A helical minibinder against a DUF302 protein

The target is a DUF302 domain-containing protein from Campylobacterales. Its site combines strand residues, whose backbone is open to hydrogen bonding, with neighbouring helices and loops.

Target sequence: MVYIEKSEKSVQEVVDKIQEIIPNYKFGVQHIHNIKETLISKGIDFKNECQVLDVCNPKVANEFLTTDMSLSSIMPCKISIYEEDGETLIAMNSLAQLVDDINPDLTDIAQTTQKTILEIIKEAI

Starting binder, 91 residues: SELEDFYRFLEFFFRDEEEQERFAYRNFGVNSRNEKVRRLFQRFLRFYERAETREQRLRAAAAFLYVYYYLPDEMDDDEFDDFMRDFVGLN

Folding the sequences together gives this model.
């Protein structure tokens, strides 16, 4: 399941706003993948903005991974901010569903974590 | 100790030491709107800037993140300084 939101802001404006507010929720941006810049650097004429944020709360990550290392296959959480048909879209895979498929004992924690990330997105858009 | 275990977790979780340092600085130093977090971050920077080894720098960053996530309301500035000195090994 994928959550998708829209914003009137540019891709970069959403990315910048997320970086500004995310520490207030005890999350941080671990890495930013600028897909457009990467493809252009490799000689591909790619025109649409697309940035993917790896976001984490290291305390939550520590709890997940010390319980079940197989969850490393779906972490850190990714927020994709991209341009499609002149619109800015924000996509996130359901962390709760991904965790439930792998280790349902951790689904409740994943639901709480997902809610926090969705609140961050709502504030940024 | 729980801090030592957390330090070892962070070494595993981040791709490299620069990512861990950037995470602490960018998310909690530059972008934080919380005055207590900013004060603790400035105190962390004093230890980080005085560190002579890569291990001391990484320990400083890990100690800051540990306090932030596990002990957010339990430590004043002097307690934080003592905590940092003990874990990092600086005065």
């Amino acid at each position: 399941m994928v959550y998708i939101e829209k914003s009137e802001k540019s891709v970069q404006e959403v990315v910048d706003k997320i970086q500004e507010i995310i520490p207030n929720y005890k999350f941080g941006v671990q890495h930013i993948h600028n897909i457009k810049e990467t493809l252009i650097s490799k000689g591909i004429d790619f025109k649409n903005e697309c940035q993917v944020l790896d976001v984490c709360n290291p305390k939550v990550a520590n709890e997940f991974l010390t319980t079940d290392m197989s969850l490393s296959s779906i972490m850190p959480c990714k927020i994709s901010i991209y341009e499609e048909d002149g619109e800015t879209l924000i996509a996130m895979n359901s962390l709760a569903q991904l965790v439930d498929d792998i280790n349902p004992d951790l689904t409740d924690i994943a639901q709480t974590t997902q809610k926090t990330i969705l609140e961050i997105i709502k504030e940024a858009i | 100790s729980e801090l030592e275990d957390f330090y070892r977790f962070l070494e595993f979780f981040f791709r490299d030491e620069e990512e861990q340092e950037r995470f602490a600085y960018r998310n909690f130093g530059v972008n934080s709107r919380n005055e207590k977090v900013r004060r603790l971050f400035q105190r962390f920077l004093r230890f980080y800037e005085r560190a002579e080894t890569r291990e001391q720098r990484l320990r400083a960053a890990a100690a800051f993140l540990y306090v932030y996530y596990y002990l957010p309301d339990e430590m004043d500035d002097d307690e934080f300084d003592d905590f940092m000195r003990d874990f990092v090994g600086l005065n």

At the start, the binder's first helix lays F6, F9, F12 and F13 against a surface that includes target P58, A61, L65 and M69. F23, in the second helix, covers target G28, V29, Q30, C56 and P58, while tyrosines of the fourth helix meet target K26 and K59. Every structure and outcome here is a computed picture of the interface rather than an experimental finding.

The substitution A62M, in the binder's fourth helix, lowers predicted affinity. The alanine has no stable contact with the target, and the variant cannot be placed reliably. A longer side chain may disturb the binder's own packing, but the contacts do not settle the cause.

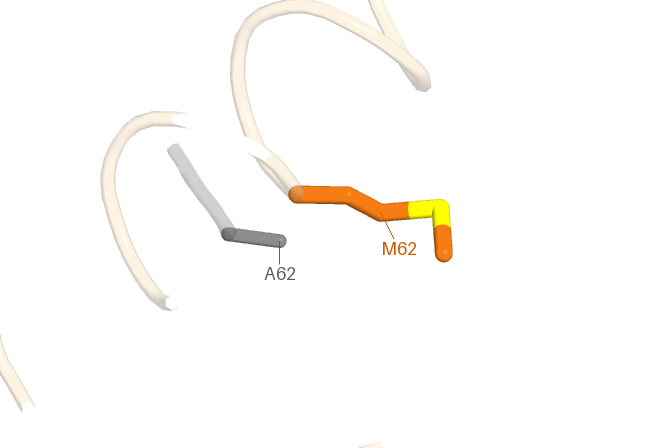
A62M is overlaid on the earlier pose, with the old side chain gray and the new one orange; target residues, blue in other close-ups, are too distant to appear. In every panel, a dashed line is a polar contact in that particular model; the discussion ignores those that don't recur across predictions.

A variant combining D5R, F13W, N27L and A63G is superior by the score and becomes the parent sequence, the basis for further substitutions. W13 keeps the phenylalanine's contacts with target Q30, C56, A61 and L65, reaches M75 and P76, and adds hydrogen bonding to Q30. L27 trades the asparagine's contacts with target G28 and V29 for P23, while binder positions 5 and 63 stay out of contact. The larger ring is a plausible source of the gain, although no substitution is isolated.

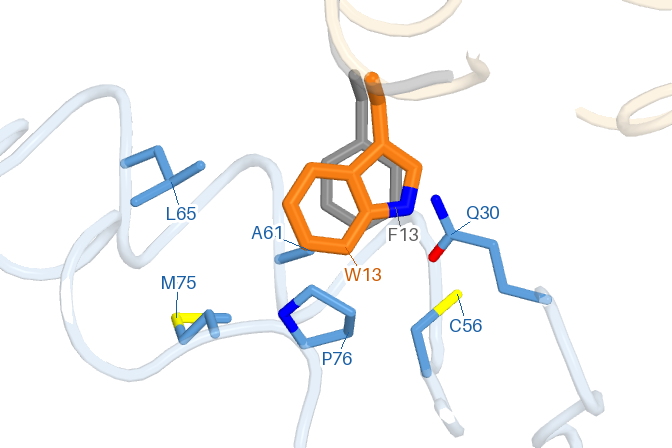
F13W is shown with target Q30, C56, A61, L65, M75 and P76.

With F23V, predicted affinity falls sharply. The parent's ring spans target G28, V29, C56 and P58, whereas the variant has no well-defined binding mode. Valine is probably too short to cover this patch.

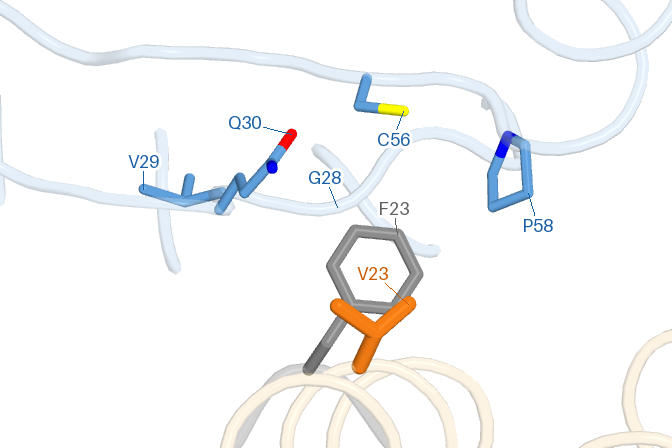
F23V is shown with target G28, V29, Q30, C56 and P58.

Pairing L27N with V30A leaves predicted affinity about level, and the parent sequence is kept. N27 gives up target P23 and recovers its contact with G28 and its hydrogen bond to the V29 backbone. Binder position 30, in a loop, engages the target in neither form. Elsewhere, binder R33 gains a salt bridge to target E20, but hydrogen bonding to target Q30 is reduced, so the changes may cancel.

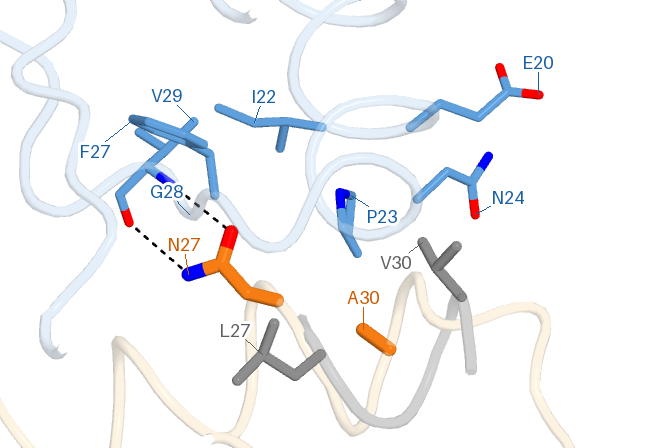
L27N and V30A appear with target residues including E20, P23, G28 and V29.

L27M is predicted to bind better and is carried forward. Leucine touches only target P23, while methionine also reaches K26, F27 and G28. Its flexible, unbranched chain appears to follow this stretch of the target more closely.

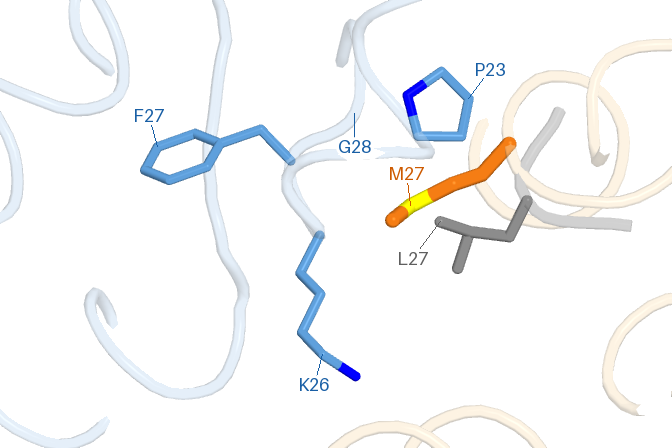
L27M is shown with target P23, K26, F27 and G28.

E19H, in the second helix, is far inferior by the score. Glutamate lies against target Q30 and hydrogen-bonds to it, but with histidine no dependable complex emerges. The ring may be unable to reproduce the carboxylate's reach and bonding geometry.

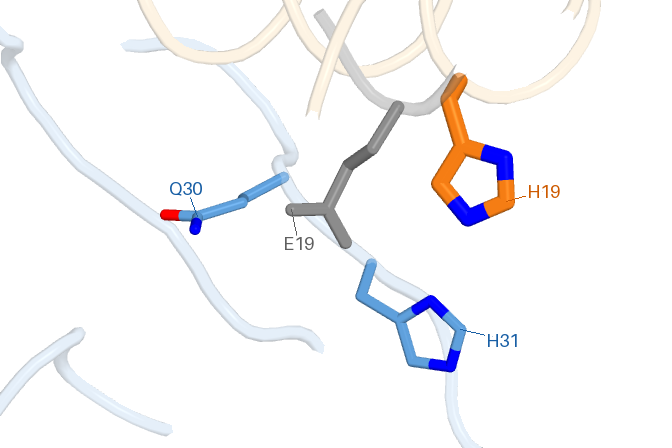
E19H is overlaid on the parent's pose beside target Q30 and H31.

When A24I and P72F are introduced together, predicted affinity rises greatly, and both join the parent sequence. Neither position holds a persistent target contact before or after, and the only addition is binder R26 resting against target V29. This hardly explains so large a gain. Better internal packing, or removal of proline from the fourth helix, might steady the binder, but the two substitutions cannot be separated.

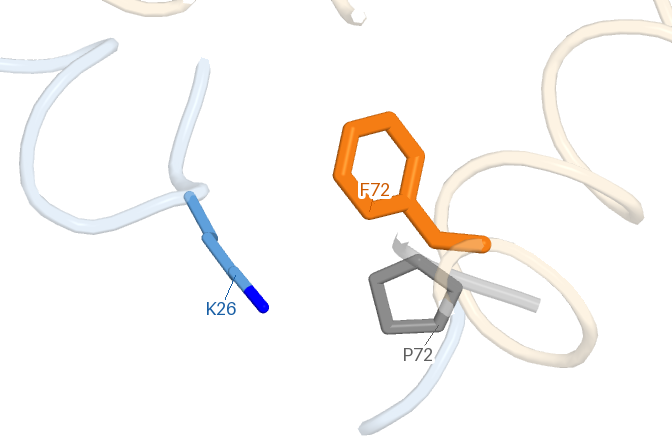
P72F is shown with target K26.

The combination F6Y, W13V, F23T and Y69E is predicted to bind much worse. In the parent, these positions together cover target Q30, C56, P58 and their surroundings, whereas the variant's placement is uncertain. Losing three aromatic side chains probably removes too much packing, though their individual shares are unknown.

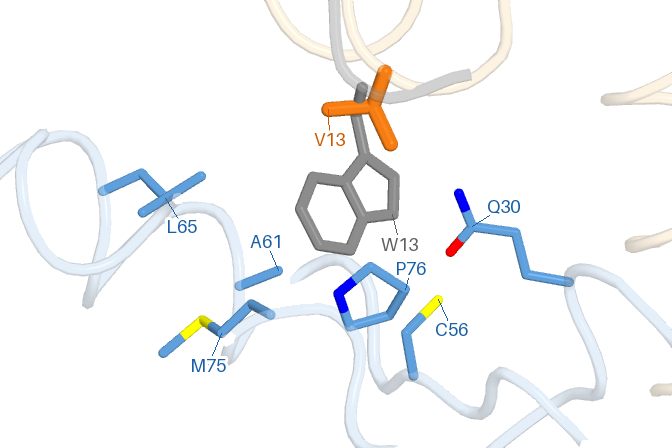
W13V is overlaid on the parent's pose with target Q30, C56, A61, L65, M75 and P76.

Y69T alone brings a steep fall in predicted affinity. Tyrosine lies across target N57, P58 and K59 and hydrogen-bonds to the K26 backbone, while threonine retains only K59. Binder E19 and Y70 also lose their hydrogen bonds to the target. A hydroxyl group seems insufficient without the ring that extends it and supplies a packing surface.

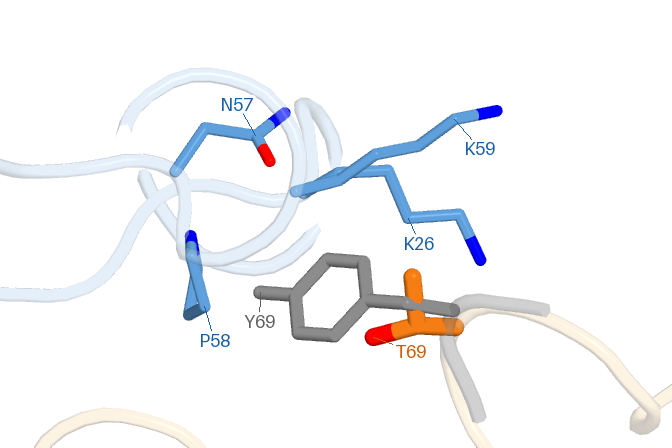
Y69T is shown with target K26, N57, P58 and K59.

A variant bearing F6Y, E19K, F23I and R26F is far inferior by the score. It has no reliable bound arrangement. The substitutions reverse a charge beside target Q30, remove the ring over C56 and P58, and replace an arginine that hydrogen-bonds to the V29 backbone. Any of these could contribute, as could the added hydroxyl at binder position 6.

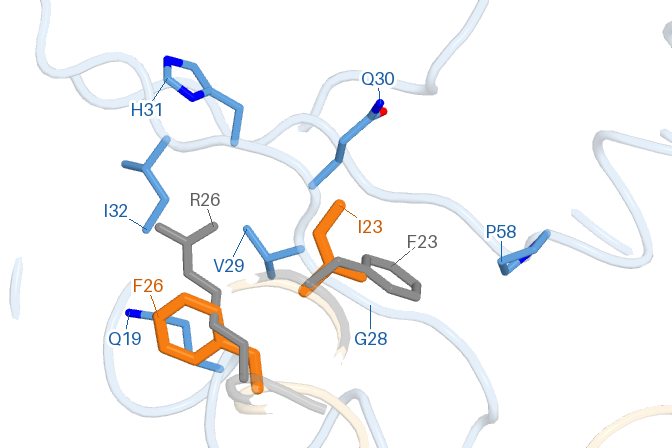
R26F and F23I appear with target residues including Q19, V29, Q30, I32 and P58.

With F14A, E19N, F23M and R26E, predicted affinity again falls a long way. All four original side chains touch target V29 or Q30, and the variant cannot be positioned with confidence. A weakened hold on that strand is a reasonable inference, with no single substitution to blame.

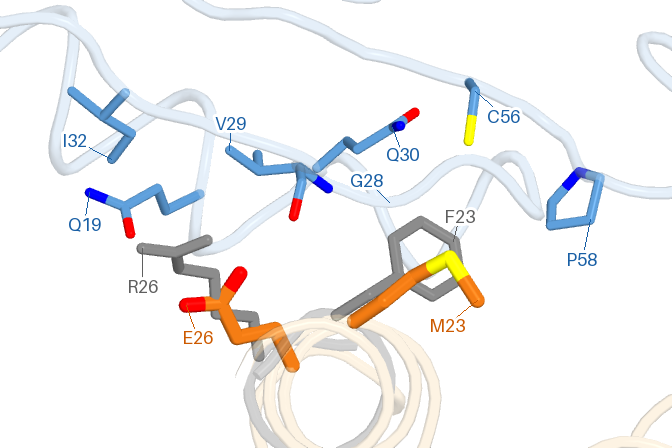
F23M and R26E are overlaid on the parent's pose near target V29, Q30, C56 and P58.

F9S, in the first helix, is predicted to bind worse. Serine stays against target N62 and forms a hydrogen bond to it, but loses the phenylalanine's contacts with A61 and L65. The new polar interaction apparently does not repay the loss of nonpolar burial.

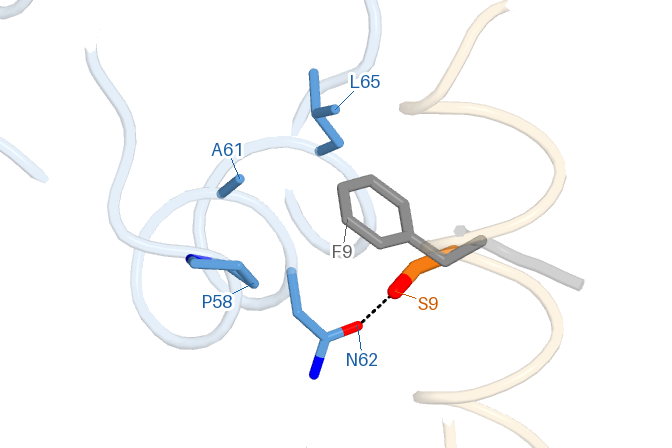
F9S is shown with target P58, A61, N62 and L65.

Together, W13F, I24V, M27N and A61M give a variant that is much inferior by the score. F13 loses target M75 and P76 and the hydrogen bonding to Q30. N27 exchanges target P23, K26 and F27 for G28 and the V29 backbone. Both reversals fit the earlier results, although binder positions 24 and 61, which lack stable target contacts, could act through the fold.

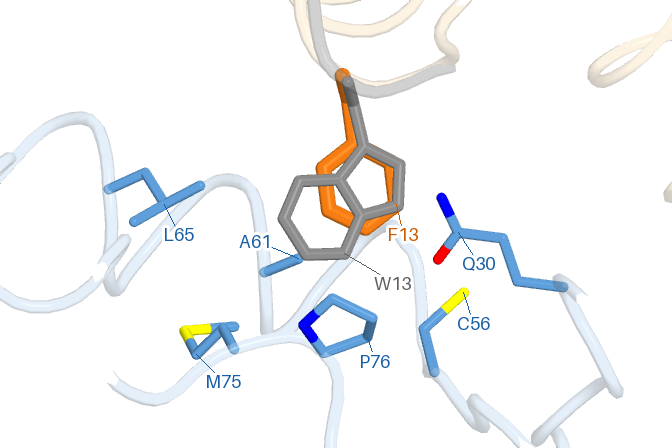
W13F is shown with target Q30, C56, A61, L65, M75 and P76.

Predicted affinity falls heavily with F9A and F23N. The parent's rings cover target A61, N62 and L65 on one side and the patch around V29, C56 and P58 on the other. Without them no convincing complex is found, presumably because small or polar replacements leave these surfaces poorly covered.

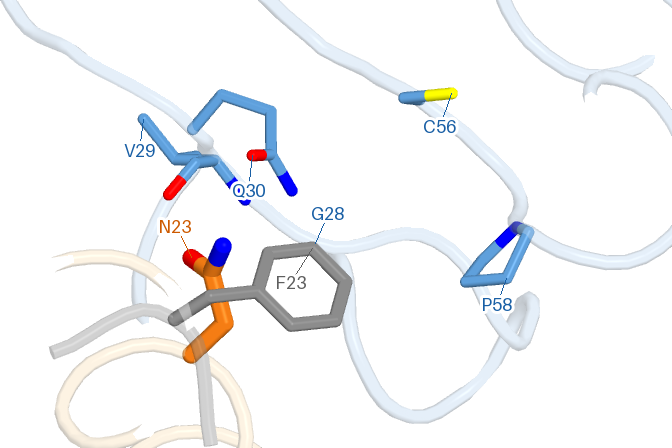
F23N is shown with target G28, V29, Q30, C56 and P58.

F23I on its own is predicted to bind far worse. Isoleucine keeps target Q30 but loses G28, V29, C56 and P58, and binder F6 and W13 shed contacts as well. Hydrophobicity alone thus seems inadequate here, and the flat ring may also help to seat its neighbours.

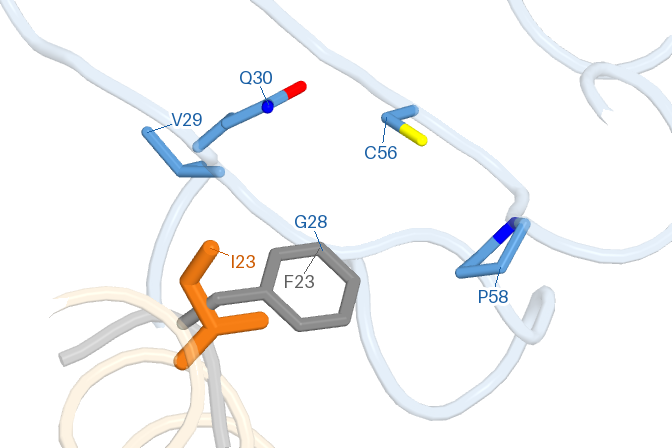
F23I is shown with target G28, V29, Q30, C56 and P58.

F23V, now made in the current parent sequence, is once more far inferior by the score. This time the complex is defined, but valine reaches only target Q30, and binder R26 loses its packing against V29. The intervening improvements evidently do not compensate for the missing ring.

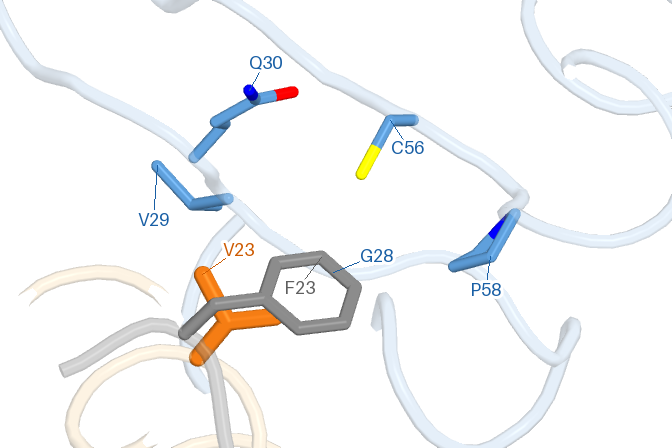
F23V is shown beside target G28, V29, Q30, C56 and P58.

Combining F23Y with Y69K lowers predicted affinity severely. Both original rings touch target P58, and the variant has no trustworthy placement. The added hydroxyl may fit poorly at binder position 23, but losing Y69 is already costly with threonine, so tyrosine at 23 cannot be judged separately.

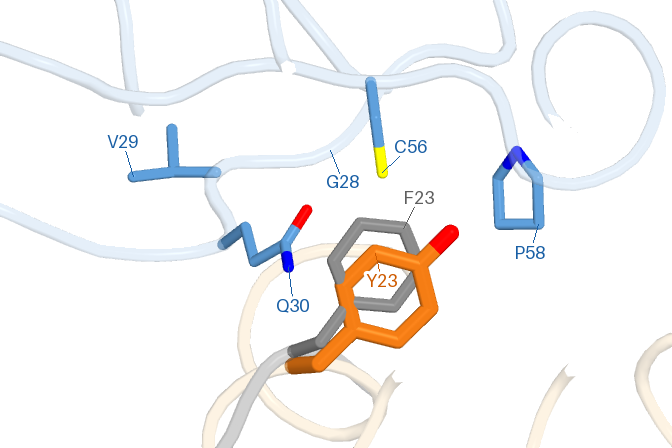
F23Y is overlaid on the parent's pose with target G28, V29, Q30, C56 and P58.

The best design carries D5R, F13W, A24I, N27M, A63G and P72F relative to the start. It is predicted to bind far better than the starting binder, and its interface is modelled with confidence.

Final sequence: SELERFYRFLEFWFRDEEEQERFIYRMFGVNSRNEKVRRLFQRFLRFYERAETREQRLRAAAGFLYVYYYLFDEMDDDEFDDFMRDFVGLN

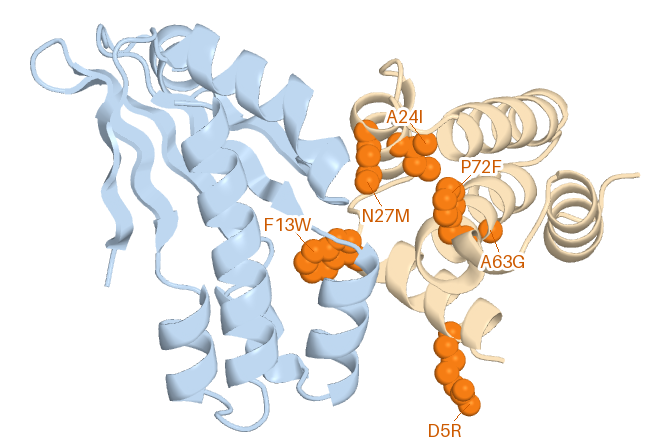
The final complex shows the target in pale blue and the binder in pale orange, with side chains that differ from the start as orange spheres.

For this target, the predictions favor a broad aromatic face supported by hydrogen bonds. Single substitutions support binder F23 over target G28 to Q30, C56 and P58; binder Y69 between the target's K26 backbone and N57 to K59; and binder F9 against target A61 and L65. They also prefer glutamate to histidine at binder position 19, beside target Q30, and methionine to leucine at position 27, beside target P23. Binder W13, which reaches target M75 and P76, is favored only as part of a group, as are I24 and F72, which lack stable target contacts. Binder F6, F12, F14, R26, Y68 and Y70 complete the interface but are not tested individually. The changes to avoid are those that exchange the central rings for small, branched or polar side chains, even when the replacement is hydrophobic or gains a hydrogen bond.